# Mutational analysis of a minibinder against an Aeromonas DUF1016 protein

The target is the DUF1016 N-terminal domain-containing protein from Aeromonas.

Target sequence: MNQQNTSVLPPEAQQQADRLFGLIGSLIEQARTQVHRAVNSAMVSCYWQIGCLIVESEQQGQARAAYGQQLLAQLAVQLTSRFGKGFDASNLRNMRRFYLAFPIQETVSLELSWSHYNLLSRIDNPAARQWYQTEAISQNWSVRACVCRLGWNRPIKRHRSNP

Starting binder sequence: SEEERARRGREAFDELYDSLEEQDPELADKLAQAQVAARTDQEDAVELGKELFDKLDGLEDPPRLKALLAEMFRDAPLGREVYREYRRAISQ

Structure prediction before any mutation:
């Protein structure tokens, strides 16, 4: 008779379950990473276009600093009411700054996040901005690495050994 | 010295950023923006600093976090205004 069928479950079955759990977990993590990257890329493109619309609207209305703040404040109220969190006046100013810093959409690499572009757009010198963008992409800088480089005024821009 | 103050500011930023990233990643991102704005003499640094001071009240150990924020800005070009806001907040 099948005495083995009534005994303790074999350790081989437990090992198989553990391996399967690991493989499934890796697939889930990979899928979540892909979704996060895709969403980030779409939102970076969206924020660029919002910045473009804001700047073009200001130019058509002969916007001044005071009118510009009123426009963004009103827009923030309406967008927040309709679309929720993420469209306050501060973020709209960031999107405007982003477009002004990168007025040619093709120069916006989708390898960097919105958080990266929030920082890069604060660099006034275009040559420096391009250098930091290129380094952030090629060296795979985190947002924190960007802050450290931009916030504490290093390195010498002529020589491109590791910063 | 100037270098020592910059080092203390970097250390304060790193400690504060780590704490915020654990508790509120969106606030950590705003801290990153505030640091760059303050170090590059941008006027919205004061607005960002005030918002950060207010939002730190909702986290664990606000007095410590606010002290780190103030130390981070002490050496920055516009940090004097942010530092004044910190001083005003702790005296009330």
């Amino acid at each position: 008779m099948n005495q083995q069928n009534t005994s303790v479950l074999p350790p081989e079955a437990q090992q198989q379950a553990d391996r399967l759990f690991g493989l499934i977990g890796s697939l889930i993590e990979q899928a979540r990473t892909q979704v996060h990257r895709a969403v980030n890329s779409a939102m970076v493109s969206c924020y660029w276009q919002i910045g473009c619309l804001i700047v073009e609207s200001e130019q058509q209305g002969q916007a001044r600093a005071a009118y510009g703040q009123q426009l963004l404040a009103q827009l923030a109220v309406q967008l927040t009411s309709r679309f929720g969190k993420g469209f306050d006046a501060s973020n709209l100013r960031n999107m405007r700054r982003f477009y002004l810093a990168f007025p040619i959409q093709e120069t916006v690499s989708l390898e960097l996040s919105w958080s990266h572009y929030n920082l890069l757009s604060r660099i006034d010198n275009p040559a420096a901005r391009q250098w930091y963008q290129t380094e952030a992409i090629s060296q795979n800088w985190s947002v924190r690495a960007c802050v450290c480089r931009l916030g504490w005024n290093r390195p010498i821009k002529r020589h491109r050994s590791n910063p | 010295s100037e270098e020592e103050r910059a080092r203390r500011g970097r250390e304060a930023f790193d400690e504060l950023y780590d704490s915020l990233e654990e508790q509120d990643p969106e606030l950590a991102d705003k801290l990153a923006q505030a640091q760059v704005a303050a170090r590059t003499d941008q006027e919205d640094a004061v607005e960002l600093g005030k918002e950060l001071f207010d939002k730190l009240d909702g986290l664990e150990d606000p007095p410590r976090l606010k002290a780190l924020l103030a130390e981070m800005f002490r050496d920055a070009p516009l940090g004097r205004e942010v530092y004044r806001e910190y001083r005003r907040a702790i005296s009330q």

Every structure and every statement about binding here is a prediction from a computed model of the interface, not a measurement.

## Helices 1 and 2 against the target's helical face

The first mutant, D14I+L48E, is predicted to leave the stability of the complex about unchanged, so the starting design remains the parent sequence. Binder Ile14 trades the aspartate's salt bridge with target Arg144 for packing against Arg144 and Cys148, while binder Glu48 pairs with target Arg122. Links to target Asn94 and Arg93 disappear, so gains and losses may cancel.

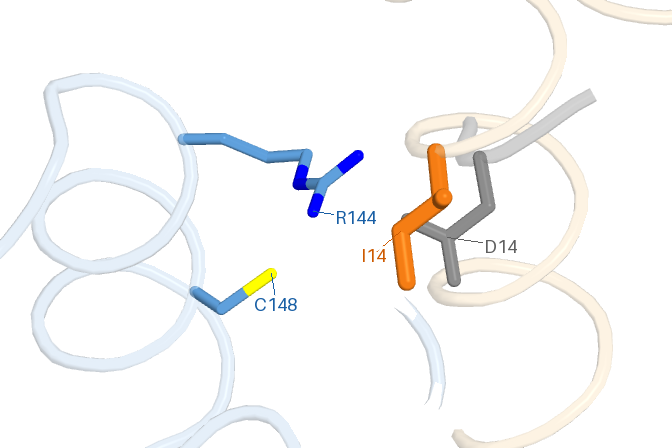
D14I beside target Arg144 and Cys148, with the old side chain gray, the new one orange and target residues blue. Only one of the repeated predictions is pictured each time, with dashes for its possible hydrogen bonds; only those that persist from model to model count as bonds in the text.

F13M+E26K+R39N+E47A is predicted to destabilize the complex greatly, and the binder cannot be placed reliably. In the parent sequence, Phe13 lies against target Val147 and Trp152, Glu26 against target Lys85, and Glu47 pairs with target Arg93. Lost aromatic packing and poorer charge matching could both contribute.

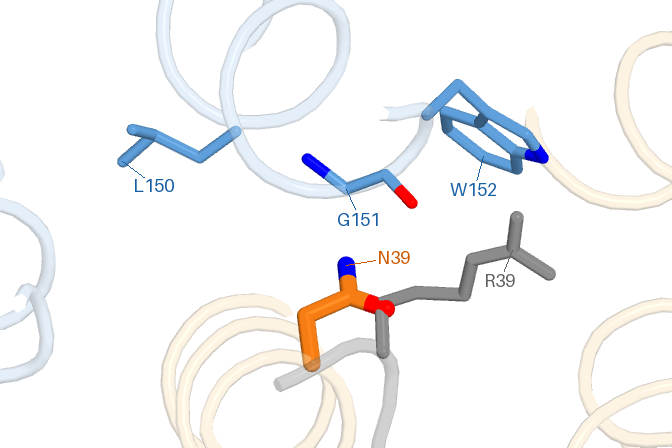
R39N, overlaid on the parent pose, near target Leu150, Gly151 and Trp152.

Strong destabilization is also predicted for Q33R+V36P, which has no dependable binding geometry. Binder Gln33 normally hydrogen-bonds to target Asn94, and binder Val36 sits among target Leu119, Arg122, Val147 and Leu150. Proline lacks the backbone hydrogen that a helix needs and may distort helix 2, although its effect cannot be separated from the arginine's.

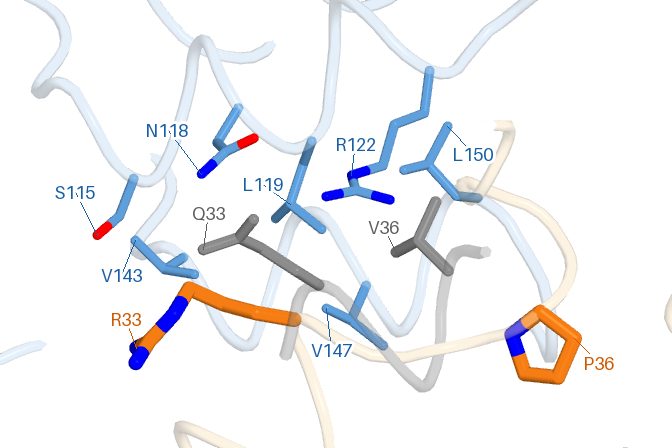
Q33R+V36P with target residues including Asn118, Leu119, Arg122 and Val147.

D18S+E21D+D29Q+V36I is predicted to destabilize the complex. Binder Gln29 preserves the hydrogen bond to target Ser115, but Ser18 gives up the salt bridge to target Arg144, and Ile36, despite its extra carbon, loses contact with target Val147. Either loss could account for the result.

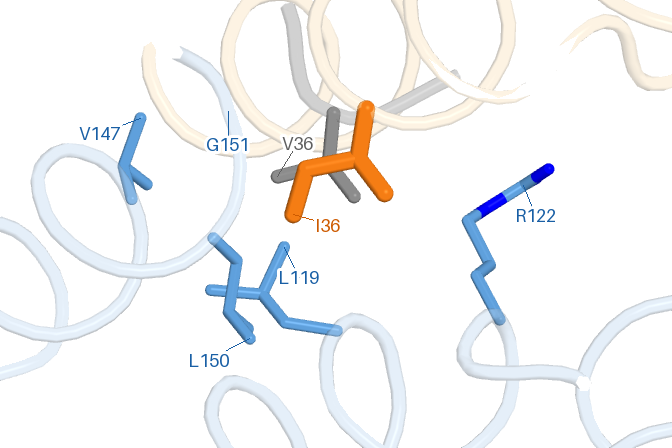
V36I among target Leu119, Arg122, Val147 and Leu150.

With A32D+R39L, the complex is predicted to be severely destabilized, and the binder's position becomes uncertain. Binder Ala32 lies just beside target Leu119, Val143 and Val147, a nonpolar setting probably ill suited to a carboxylate. Leucine at binder position 39 also lacks a side-chain donor to replace the arginine's hydrogen bond to the backbone of target Gly151.

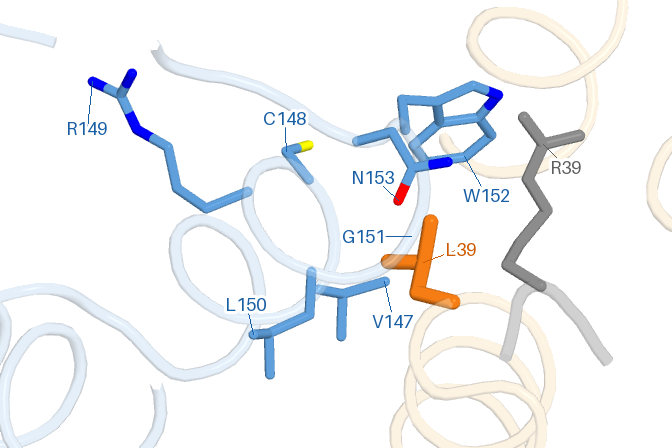
R39L, overlaid on the parent pose, beside the target segment from Val147 to Asn153.

R39Q+L65Q is predicted to stabilize the complex and becomes the parent sequence. Binder Gln39 keeps the hydrogen bond and packing with target Gly151, while Gln65 makes no lasting target contact. Target Arg122 switches partners from binder Gln42 to Gln33. Keeping a donor while shedding positive charge may suit this arginine-rich surface, but neither mutation is tested alone.

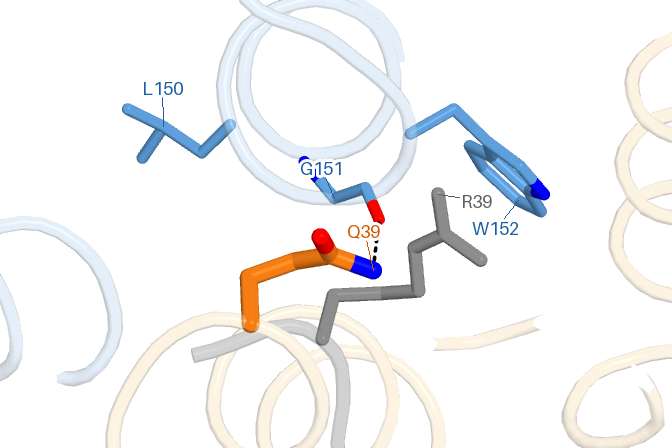
R39Q beside target Leu150, Gly151 and Trp152.

## Contacts around target Arg144, Arg122 and Trp152

D18M+L48K is predicted to destabilize the complex greatly relative to the new parent sequence. Binder Met18 loses the salt bridge to target Arg144. Binder Lys48 gains a hydrogen bond to target Ser90 but brings its positive charge close to target Arg122, so the mutant appears both to remove an attraction and to add a repulsion.

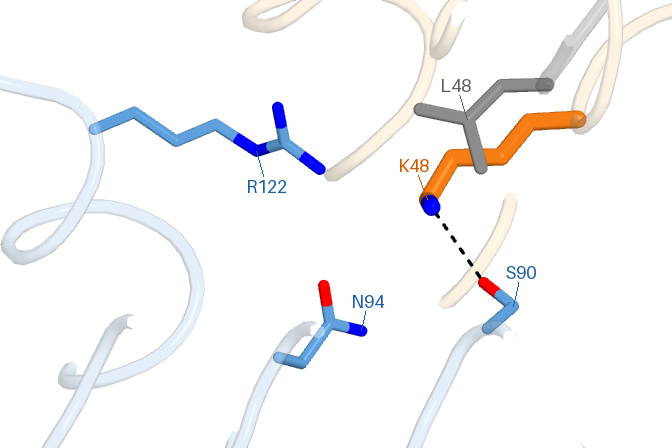
L48K near target Ser90, Asn94 and Arg122.

The prediction for Q33S+Q35H is a destabilized complex. Binder Ser33 seems too short to maintain the glutamine's hydrogen bonds to target Asn94 and Arg122. Binder His35 still meets target Val147 but loses Gly151 and Trp152, and binder Phe13 also parts from that tryptophan.

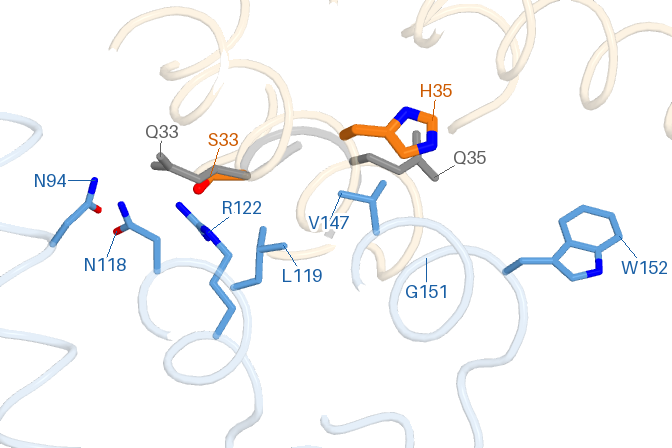
Q33S+Q35H with target residues including Asn94, Arg122, Val147 and Trp152.

R10I+D18W is predicted to destabilize the complex severely, leaving no trustworthy bound arrangement. The mutations replace binder Arg10, which rests against target Trp152, and binder Asp18, which pairs with target Arg144. A shorter, branched side chain may not reach the indole ring, and tryptophan cannot supply the aspartate's charge.

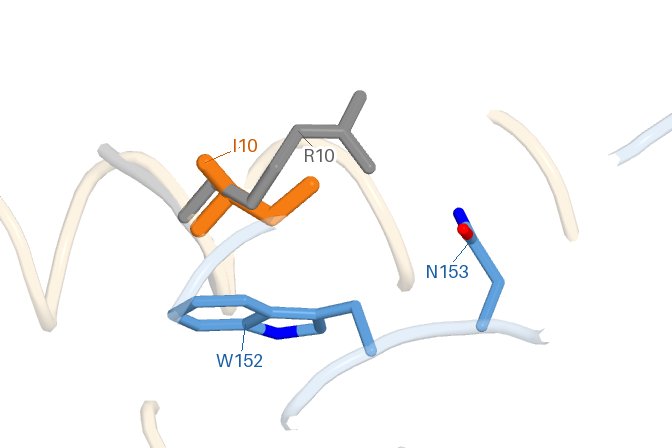
R10I, overlaid on the parent pose, near target Trp152 and Asn153.

For E11A+E26D+Q35A+R80K, the model predicts a stabilized complex, and all four mutations enter the parent sequence. Binder Asp26 adds a salt bridge to target Lys85, which the glutamate only leaned against. Binder Ala35 gives up target Val147 and Gly151 but retains Trp152, which binder Met72 now also reaches. Binder residues 11 and 80 make no persistent target contact, so the new charge pair and repacking are plausible, unisolated causes.

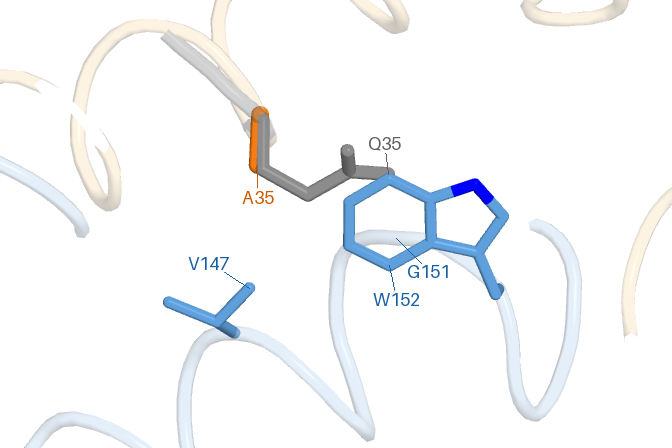
Q35A beside target Val147, Gly151 and Trp152.

Q33N+L48A is predicted to destabilize the complex. The shorter binder Asn33 hydrogen-bonds to target Asn118 and Arg122 instead of Asn94, and binder Ala48 loses the leucine's marginal contacts. Target Lys85 also exchanges binder Asp26 for Asp24. The new hydrogen bonds apparently do not make up for what is lost.

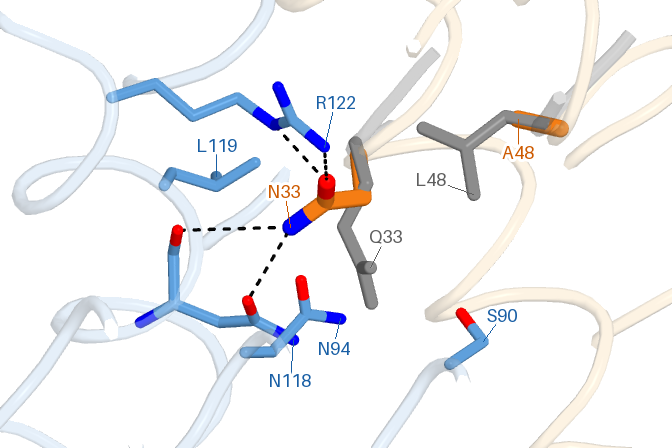
Q33N+L48A near target Ser90, Asn94, Asn118 and Arg122.

A6R+F13M is likewise expected to destabilize the complex. Binder Arg6 gains a hydrogen bond to the backbone of target Trp152, and binder Met13 touches target Val147 and Trp152 as phenylalanine does. The contacts do not explain the outcome, though a rigid aromatic ring may fit better than a flexible chain.

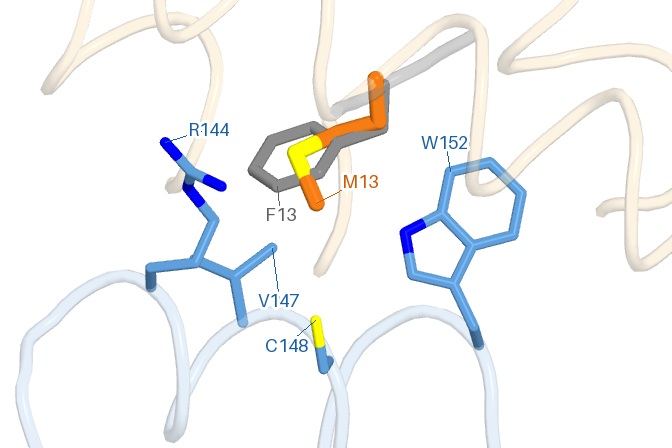
F13M among target Arg144, Val147, Cys148 and Trp152.

A large destabilization is predicted for Q33R+Q39K. Binder Arg33 hydrogen-bonds to target Asn91 instead of Asn94, and binder Asp44 loses its salt bridge to target Arg97. Although binder Lys39 bonds to the backbone of target Gly151, adding positive charges opposite a basic surface is probably costly.

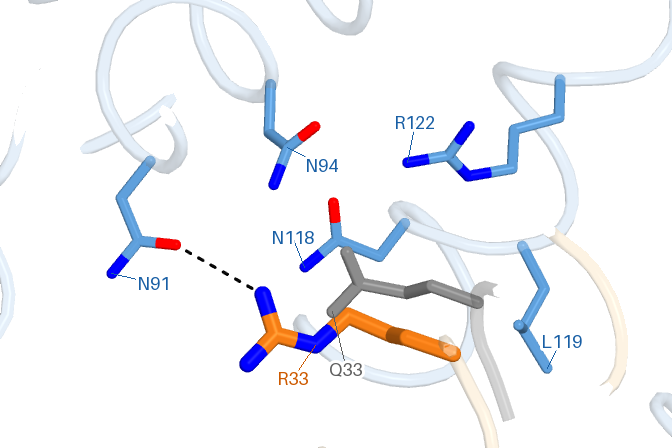
Q33R near target Asn91, Asn94, Asn118 and Arg122.

D14K+A35I is predicted to destabilize the complex. Binder Lys14 touches target Cys148 instead of pairing with Arg144, while the bulkier binder Ile35 reaches target Val147 as well as Trp152. The binder shifts and loses polar links to target Lys85, Asp88 and Ser115, a movement that either charge reversal or added bulk might cause.

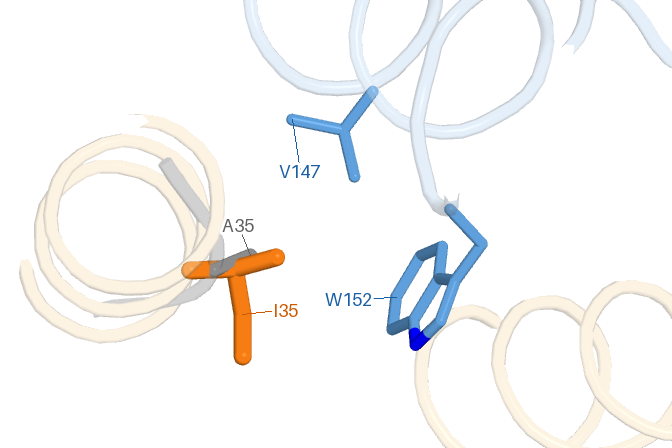
A35I beside target Val147 and Trp152, with the parent binder overlaid on the new pose.

## The binder's loops and the adjoining helices

D41G+L78S is predicted to stabilize the complex and is carried forward as the parent sequence. Neither loop position contacts the target steadily, before or after. However, binder Gln42 regains hydrogen bonds to the side chain and backbone of target Arg122 as binder Gln33 withdraws from it, and binder Gln39 meets target Trp152. Glycine may let the loop position Gln42 better, though a contribution from L78S cannot be excluded.

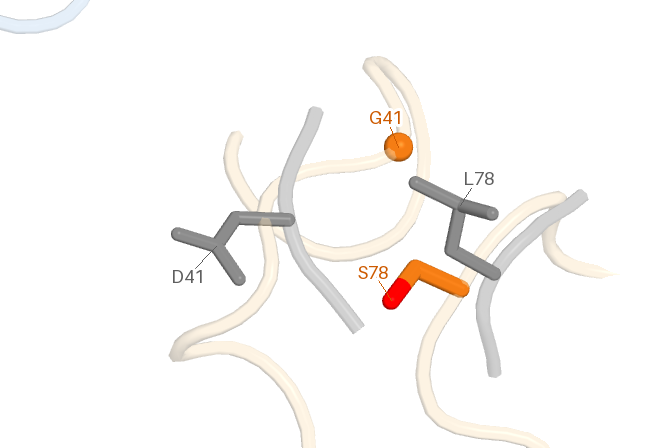
D41G+L78S, with the parent binder overlaid on the new pose and no target residue close enough to draw.

D18E+R88E has no appreciable predicted effect on the complex and is not retained. Binder Glu18 only grazes target Arg144, binder Asp14 also loses its salt bridge there, and binder residue 88 stays out of contact. These losses do not explain the neutral result; perhaps the added net negative charge compensates.

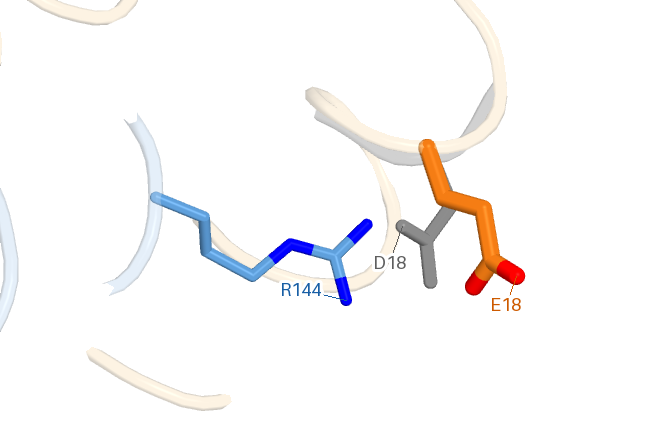
D18E beside target Arg144.

G41D+Q42R+L56G+R88E is predicted to destabilize the complex. Binder Arg42 loses all the glutamine's contacts with target Arg122, plausibly through repulsion, and binder Val36 separates from target Val147. The other mutated positions make no sustained target contact, but restoring Asp41 or placing glycine in helix 3 could act through the binder's conformation.

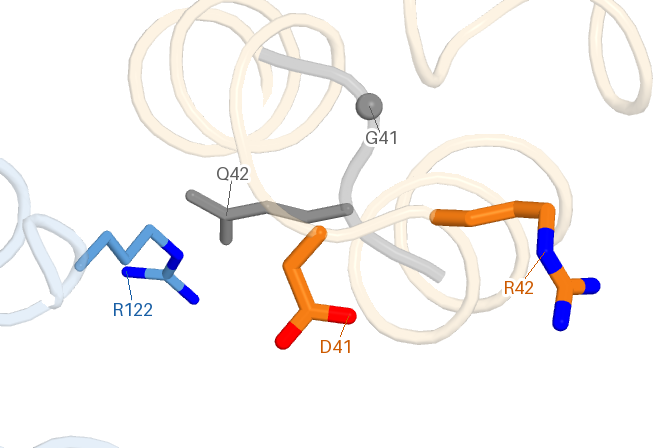
G41D+Q42R near target Arg122.

A6E+F13Y+A35Y+V36R is predicted to destabilize the complex greatly, and no credible placement emerges. Binder Arg36 would put a long, charged chain into the valine's largely nonpolar site beside target Arg122, while the tyrosines could crowd target Trp152. The individual contributions remain unresolved.

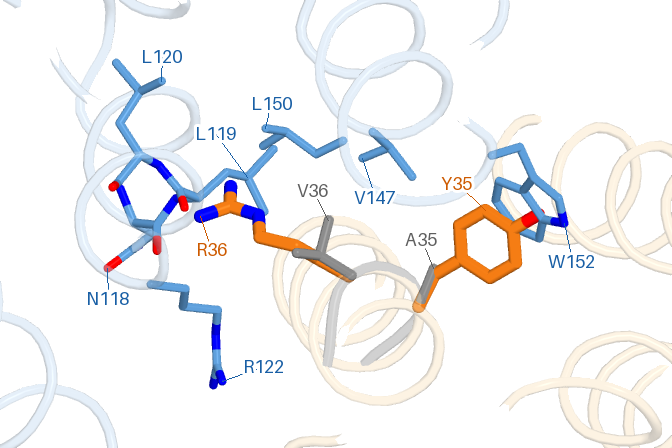
A35Y+V36R, overlaid on the parent pose, near target Leu119, Arg122, Leu150 and Trp152.

## The interface as a whole

The best design is the one produced by D41G+L78S. It carries E11A+E26D+Q35A+R39Q+D41G+L65Q+L78S+R80K relative to the start and is predicted to form a far more stable complex, with a confidently modelled interface.

Final binder sequence: SEEERARRGRAAFDELYDSLEEQDPDLADKLAQAAVAAQTGQEDAVELGKELFDKLDGLEDPPRQKALLAEMFRDAPSGKEVYREYRRAISQ

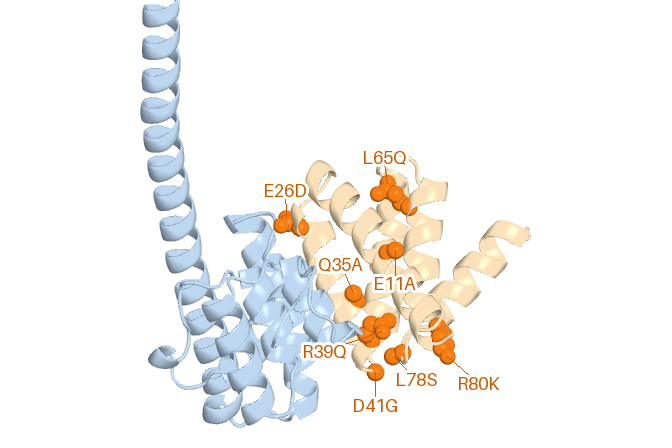
The final complex, with the target pale blue, the binder pale orange and side chains that differ from the start as orange spheres.

The predictions favor compact nonpolar packing at the center of the interface. Binder Val36 fits among target Leu119, Arg122, Val147 and Leu150, while the binder's aromatic Phe13 and small Ala35 join Arg10 and Met72 around target Trp152. Neutral amides are favored alongside them: binder Gln33 reaches target Asn94, Gln39 meets target Gly151 and Trp152, and Gln42, next to a flexible glycine, engages target Arg122.

Around this center, the models favor acidic binder residues opposite the target's basic ones: Asp14 and Asp18 at Arg144, Asp24 and Asp26 at Lys85, Asp44 at Arg122 and Glu47 at Arg93. Individual salt bridges appear dispensable in some combinations, and binder Lys30, paired with target Asp88, shows that a suitably placed positive charge is accommodated.

Because every mutant combines several mutations, these preferences are inferences. With that limit, the predictions argue against adding positive charge near the target's arginines, shortening binder Gln33, removing the acid at binder position 18, or replacing binder Phe13 or Val36.